A minibinder for the RWD domain of human RWD domain-containing protein 4

The target was the RWD domain of human RWD domain-containing protein 4. The site was a mostly helical surface, formed by a stretch at the domain's N-terminus together with helices and a loop near its C-terminus.

Target sequence: MELEALRSIYEGDESFRELSPVSFQYRIGENGDPKAFLIEISWTETYPQTPPILSMNAFFNNTISSAVKQSILAKLQEAVEANLGTAMTYTLFEYAKDNKEQF

Starting binder, 80 residues: SQRQMLKVLQRLVDKAAGQPDPEKRRAIQDLLHAHASAFAKKVRGRHARSALRIVERQKKLPGFDADRIERDVRAVIAAN

In silico complex, binder last:
Amino acid sequence: MELEALRSIYEGDESFRELSPVSFQYRIGENGDPKAFLIEISWTETYPQTPPILSMNAFFNNTISSAVKQSILAKLQEAVEANLGTAMTYTLFEYAKDNKEQF
Amino acid sequence: SQRQMLKVLQRLVDKAAGQPDPEKRRAIQDLLHAHASAFAKKVRGRHARSALRIVERQKKLPGFDADRIERDVRAVIAAN
């Protein structure tokens, strides 16, 4: 199942945090980088057939403007739509990592 | 994009290959299978060959149904 895969993939990765069996955070950027930000992904009952909930409301992101947060979330939402029907949490975190310089 | 899907497939292959615990490795392989199946249904042209190479590498891992994934990707190539 996707949960067991995430736990295995991110074993030992300090950027990753499992908040609950259906909610996860990943730090994009190095620890201590002033440009680093957190992406939170939470599963709904019908995930992955319907979108997960994406959030940047964590206090870690407090210094990031609303405009930048909205830009990041909009790009992630495009990736969500492209992956509906497939377990996508790893893909979304990797997408954010790969595109961080374009946010 | 097909390029992004291939990156994810390659990274999942590498994660599975680097996981020594059979149960943890199987969990990654199940996710890889789902992603490869989705890719095989969407891919056109040159990227299908890259997906087949990833599937062939996964044949070396126990418990993985690489033959099914390879058949799906080969069918996509033949259709293009």
């Amino acid at each position: 199942m996707e949960l067991e895969a995430l736990r295995s993939i991110y074993e030992g990765d300090e950027s990753f945090r499992e908040l609950s069996p259906v909610s996860f955070q990943y730090r994009i950027g190095e620890n201590g980088d002033p440009k680093a930000f957190l992406i939170e992904i939470s599963w709904t009952e019908t995930y992955p057939q319907t979108p997960p909930i994406l959030s940047m409301n964590a206090f870690f992101n407090n210094t990031i403007s609303s405009a930048v947060k909205q830009s990041i979330l909009a790009k992630l939402q495009e990736a969500v739509e492209a992956n509906l029907g497939t377990a996508m949490t790893y893909t979304l975190f990797e997408y954010a990592k790969d595109n961080k310089e374009q946010f | 994009s097909q390029r992004q899907m291939l990156k994810v497939l390659q990274r999942l292959v590498d994660k599975a290959a680097g996981q020594p615990d059979p149960e943890k490795r199987r969990a990654i392989q199940d996710l890889l299978h789902a992603h490869a199946s989705a890719f095989a249904k969407k891919v056109r042209g040159r990227h299908a060959r890259s997906a087949l190479r990833i599937v062939e590498r996964q044949k070396k891992l126990p418990g993985f149904d690489a033959d099914r994934i390879e058949r799906d990707v080969r069918a996509v190539i033949a259709a293009n």

All structures and effects on binding described here came from computational prediction, not from experiment.

At the start, the binder's helix 1 lay against the target's Tyr90, Thr91 and Tyr95 and the acidic Glu94 and Asp98. Helix 2 covered the target's Glu4, Ala5, Ser8, Ile9 and Glu11 and continued past its Thr86 and Ala87. Each variant was made from the best design so far, called the parent, and all edits were in the binder.

1. His35 to Gln changed a helix 2 residue that hydrogen-bonded to the target's Thr91 and Ala87 backbone. The variant ranked about level with the parent and was not kept. Gln35 held only the backbone bond, which suggested that the bond to Thr91 mattered little.

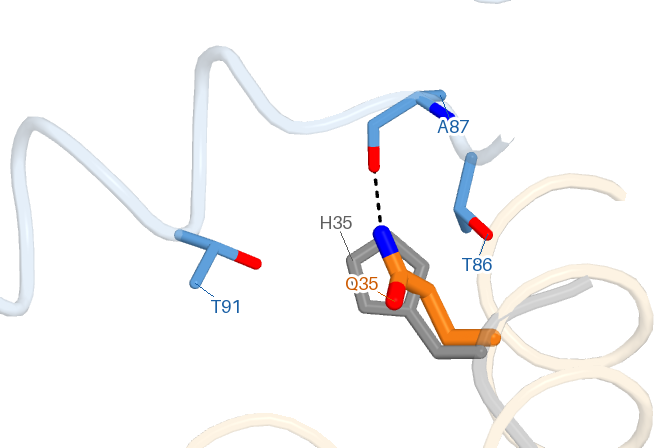
His35 to Gln beside target Thr86, Ala87 and Thr91, with the old side chain gray, the new one orange and target residues blue. Dashes in these pictures mark polar contacts in a single prediction; the text follows the consensus of the predictions, so the two can differ.

2. Leu12 to Phe, Gln19 to His and Ala27 to Lys came together. Leu12 had rested on target Tyr90, Gln19 had hydrogen-bonded to target Ser8 and Glu11, and Ala27 had sat against target Glu4 and Ala5. This combination ranked far lower. Phe12 still met Tyr90 and His19 still bonded to Glu11, but the binder's Val8 and Arg11 came off Tyr90, and Lys27 touched only Glu4. Larger side chains at 12 and 27 may have crowded a close fit, though no edit was isolated.

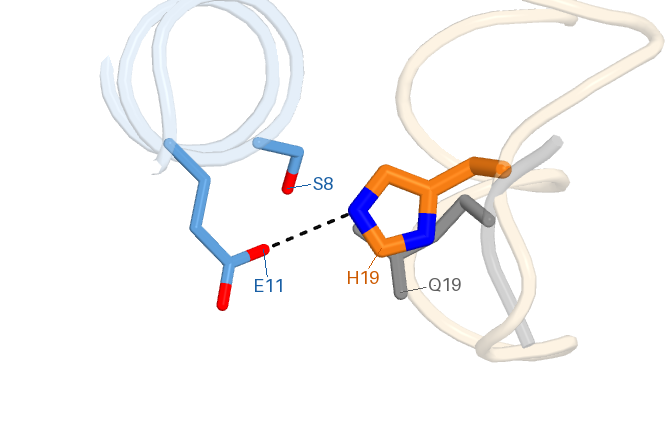
Gln19 to His, with target Ser8 and Glu11.

3. The edits were Leu12 to Ile, Lys15 to Met, Lys24 to Tyr and Leu31 to Val. The old residues had touched the target's Tyr90, Ile9, Ser8 and Ala5, respectively, and Lys24 had also formed a salt bridge with its Glu11. The variant ranked far below the parent and could not be placed reliably on the target. Removing the salt bridge while reshaping the packing on both helices was a plausible cause.

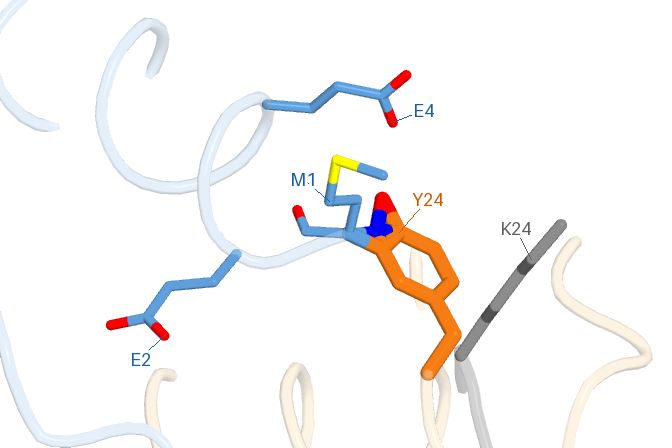
Lys24 to Tyr, with the parent superposed on the variant and target Met1, Glu2 and Glu4 drawn.

4. Val8 to Tyr, Arg11 to Asn and Ile28 to Phe spanned both helices. Val8 had lain against target Tyr90 and Thr91, Arg11 had touched Tyr90 and paired with target Glu94 and Asp98, and Ile28 had covered target Ser8 and Ile9. The result ranked much lower. The binder shifted, with Tyr8 on target Asn83 and Thr91, Phe28 on Ile9 and Tyr90, and Asn11 without a lasting partner. The rings probably needed more room, and a short, neutral asparagine could not replace the salt bridges.

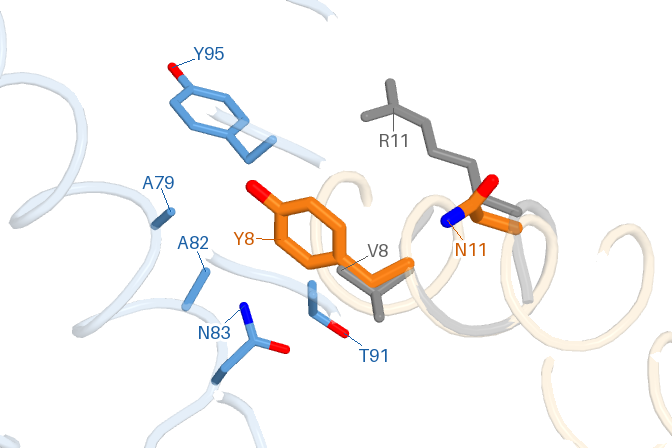
Val8 to Tyr and Arg11 to Asn, with the parent superposed and target Ala79, Ala82, Asn83, Thr91 and Tyr95 drawn.

5. His47 to Tyr altered a helix 3 residue that had no stable contact with the target. The ranking was essentially unchanged, and the parent stayed. Tyr47 did not engage the target either, presumably the reason it made so little difference.

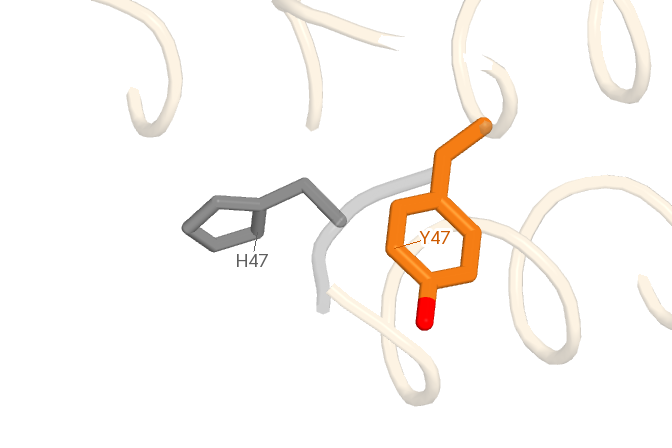
His47 to Tyr, with the parent superposed and no target residue near enough to draw.

6. Arg11 to Lys, Val13 to Thr and His35 to Ile were combined. Arg11 had contacted the target's Tyr90, Glu94 and Asp98, His35 had bonded to its Ala87 and Thr91, and Val13 had lacked a regular partner. The variant ranked far lower. The binder sat differently, with Ile35 on Tyr90 and neither Lys11 nor Thr13 steadily engaged. Positive charge alone may not have replaced arginine's reach and broad hydrogen-bonding head, but the other edits could also have moved the binder.

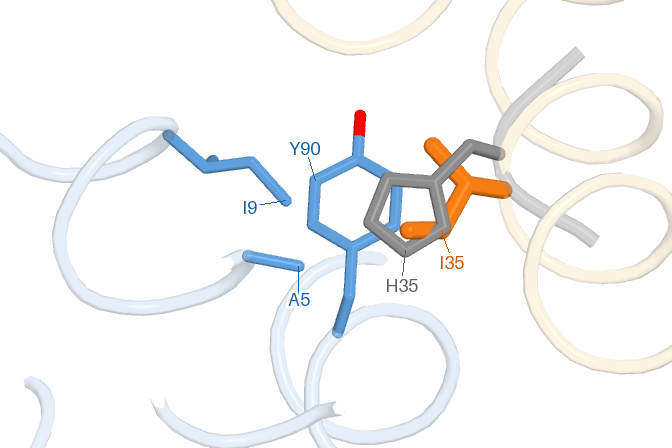
His35 to Ile, with the parent superposed and target Ala5, Ile9 and Tyr90 drawn.

7. Gln10 to Asn, His47 to Tyr and Asp72 to Ser changed residues in helices 1, 3 and 4, none in sustained contact with the target. This variant ranked higher and became the parent. The new side chains also stayed off the target. Elsewhere, the binder's His35 gained packing against target Thr86, while its Arg11 left target Tyr90 and its Gln19 lost the bonds to target Ser8 and Glu11. These contacts did not explain the gain. Tyr47 alone had been neutral, which pointed to the other edits or to the combination.

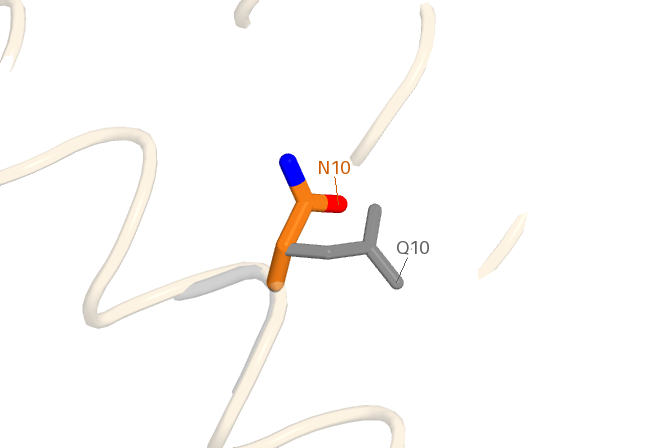
Gln10 to Asn, with no target residue close enough to show.

8. Gln58 to Met replaced a helix 3 residue outside the interface. It ranked about the same as the new parent and was dropped. Met58 found no target partner, and the binder's Lys42 lost its hydrogen bond to the target's Ala82 backbone, apparently at little cost.

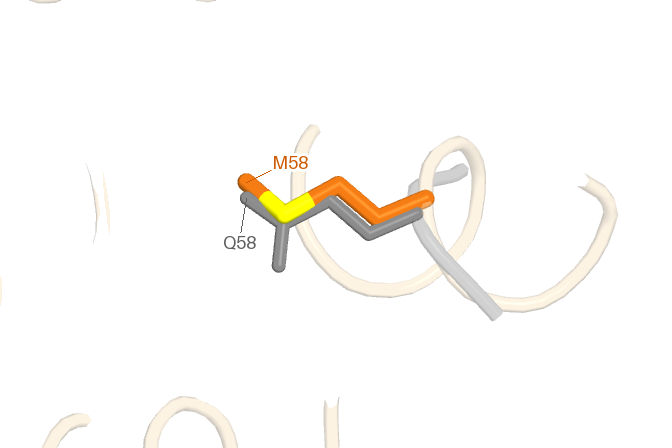
Gln58 to Met, with no target residue within drawing range.

9. Arg11 to His, Leu12 to Ile, Ala27 to Phe and His35 to Tyr were made at once. On the target, Arg11 had paired with Glu94 and Asp98, Leu12 had touched Tyr90, Ala27 had met Glu4 and Ala5, and His35 had contacted Thr86, Ala87 and Thr91. The variant ranked far beneath the parent, and no dependable binding arrangement emerged. Losing arginine's charge while adding bulky rings to helix 2 could have accounted for that.

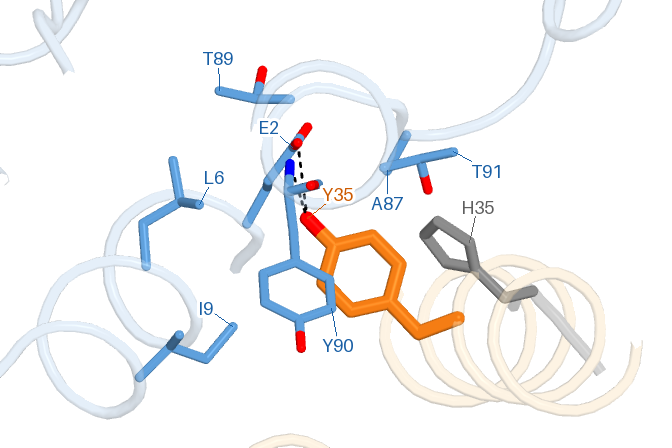
His35 to Tyr, with target residues including Ile9, Ala87, Tyr90 and Thr91.

10. Gln4 to Tyr changed a residue early in helix 1 that leaned on target Tyr95 and hydrogen-bonded to target Asp98. Ranking slightly higher, the variant became the parent. Tyr4 preserved both interactions and added packing against Asp98 and hydrogen bonds to the backbone of target Glu94 and Tyr95. The ring seemed to fill this end of the site better, perhaps offset by the binder's Val8 leaving target Thr91 and its Lys42 releasing target Ala82.

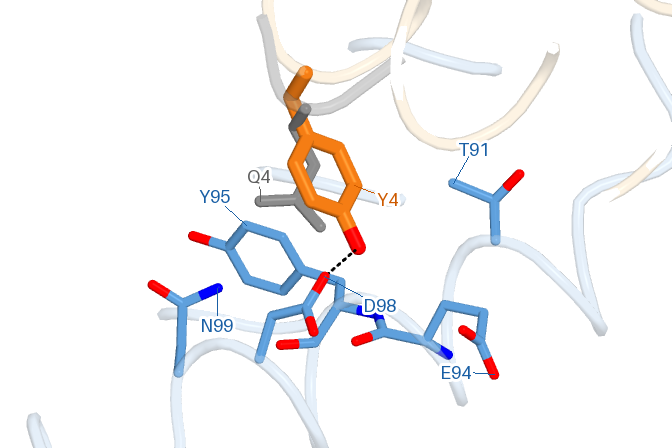
Gln4 to Tyr, with target Thr91, Glu94, Tyr95, Asp98 and Asn99.

11. His35 to Val came with Lys41 to Ala in helix 2, Arg44 to Glu in the following loop and Arg68 to Glu in helix 4. Only His35 had consistently touched the target, at Thr86, Ala87 and Thr91. The variant ranked higher, and all four edits were carried forward. Val35 merely grazed Thr86 and Ala87, but the binder's Met5 and Val8 now met Thr91, and its Arg11 returned to target Tyr90. A smaller residue at 35 may have let helix 1 settle closer. The other edits also made the binder less positive, so the credit could not be assigned.

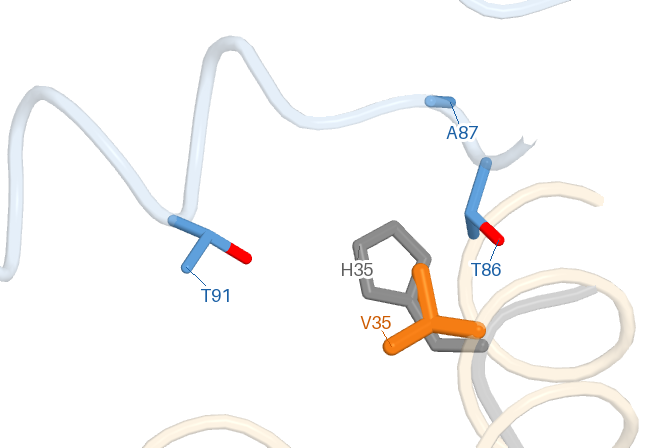
His35 to Val, with target Thr86, Ala87 and Thr91.

12. Leu12 to Phe, Lys24 to Ser and Ala27 to His replaced residues that had contacted, in turn, the target's Tyr90, its Ser8 and Glu11, and its Glu4. This set ranked much lower, and the binder's position became uncertain. Serine could not supply lysine's salt bridge, and added bulk at 12 and 27 may have interfered, as suspected in variant 2.

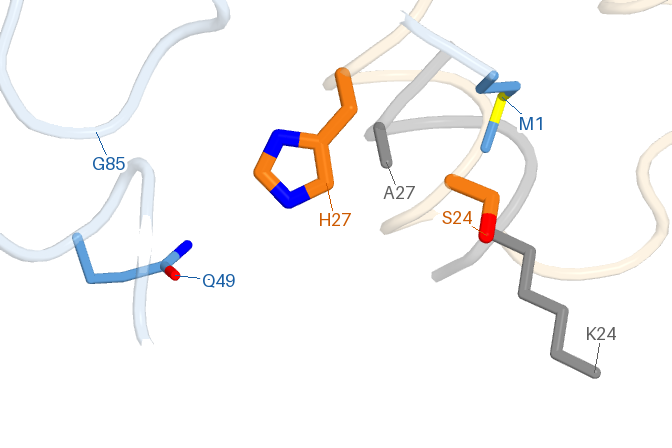
Lys24 to Ser and Ala27 to His, with the parent superposed and target Met1, Gln49 and Gly85 drawn.

13. Met5 to Pro removed a side chain that rested on target Thr91. The variant ranked on a par with the parent, which was retained. Pro5 made no lasting contact, so the methionine's packing appeared dispensable. Proline usually disrupts helices, but was probably tolerated this close to the start of one.

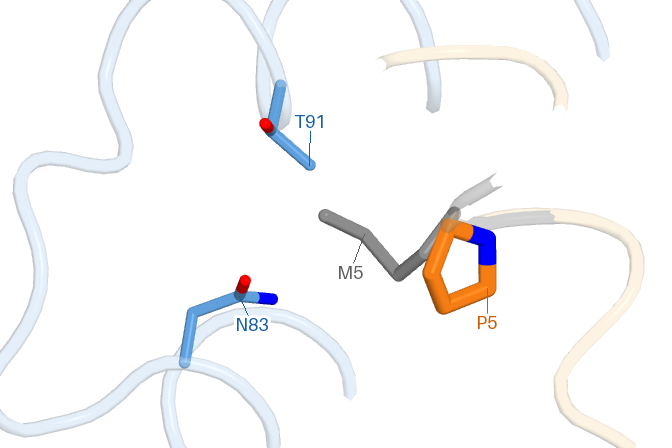
Met5 to Pro, with target Asn83 and Thr91.

14. Tyr4 to Gln, Glu68 to Arg and Ser72 to Asp restored starting residues, alongside Val35 to Gln. Tyr4 had engaged target Glu94, Tyr95 and Asp98, Val35 had brushed target Thr86 and Ala87, and the helix 4 residues had been outside the interface. The variant ranked far lower. Gln4 contacted Tyr95 and Asp98 without the backbone bonds, and Gln35 bonded to target Thr91, which the binder's Met5 no longer touched. Since Tyr4 alone had brought only a slight gain, position 35 or the helix 4 edits probably contributed to the drop.

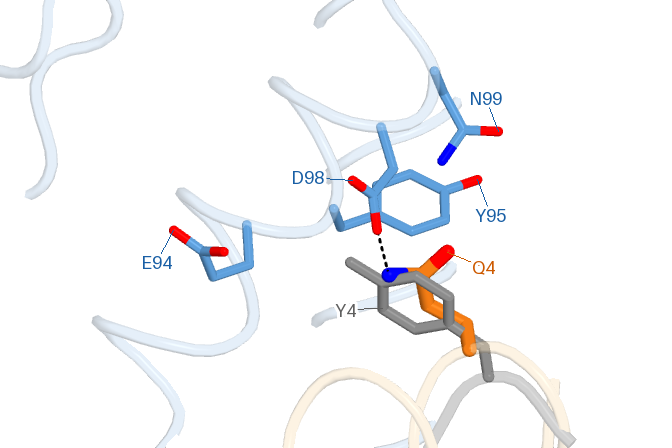
Tyr4 to Gln, with target Glu94, Tyr95, Asp98 and Asn99.

15. Arg25 to Leu changed a helix 2 residue with no persistent target partner. The ranking hardly moved, and the edit was not adopted. Leu25 likewise stayed out of the interface. The neighbouring Lys24 lost its packing against target Glu11 but kept the salt bridge, possibly the more important interaction.

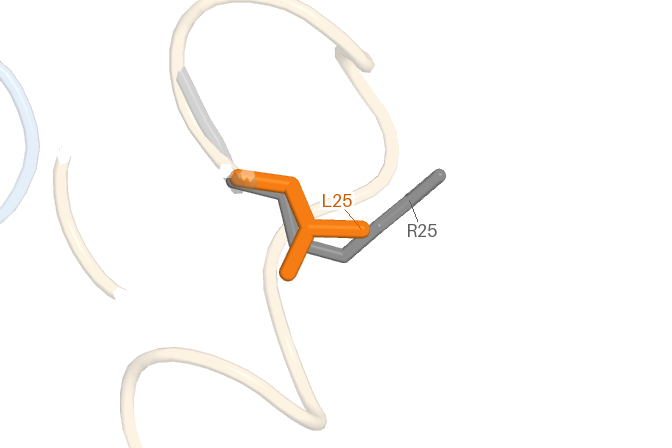
Arg25 to Leu, with no target residue near enough to appear.

The best design was variant 11, which ranked far higher than the start and had a confidently predicted interface. It carried Gln4 to Tyr, Gln10 to Asn, His35 to Val, Lys41 to Ala, Arg44 to Glu, His47 to Tyr, Arg68 to Glu and Asp72 to Ser.

Final sequence: SQRYMLKVLNRLVDKAAGQPDPEKRRAIQDLLHAVASAFAAKVEGRYARSALRIVERQKKLPGFDADEIERSVRAVIAAN

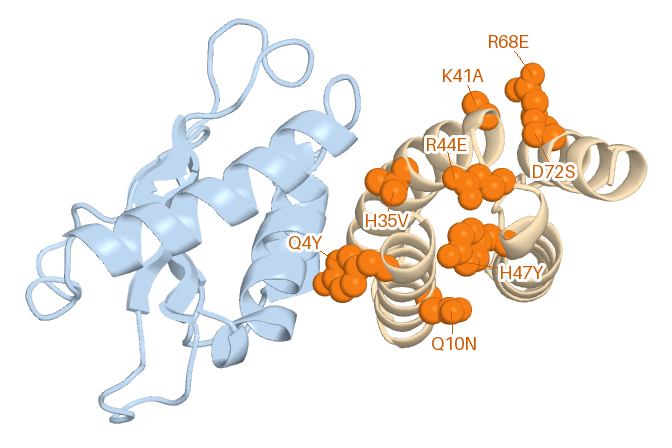
The whole final complex, with the target pale blue, the binder pale orange and side chains that differ from the start as orange spheres.

For this target, the predictions favored two helices with a compact aliphatic face flanked by basic residues. On helix 1, that meant Val8 and Leu12 against target Tyr90, Lys15 against target Ile9, and Arg11 paired with target Glu94 and Asp98, with a slight benefit from tyrosine at 4 beside target Tyr95. On helix 2, it meant Lys24 paired with target Glu11, and Ala27, Ile28 and Leu31 fitted against the target's N-terminal helix. Val35 and Ala38 sufficed near target Thr86, and the hydrogen bonds from binder positions 19, 35 and 42 appeared expendable.

The predictions disfavored combinations that put bulky residues at binder positions 8, 12, 27 or 28, or replaced Arg11 or Lys24, although none of those edits was tested alone. Single edits outside the interface made little difference, but both clear gains included such edits, so those positions remained worth varying around a conserved contact face.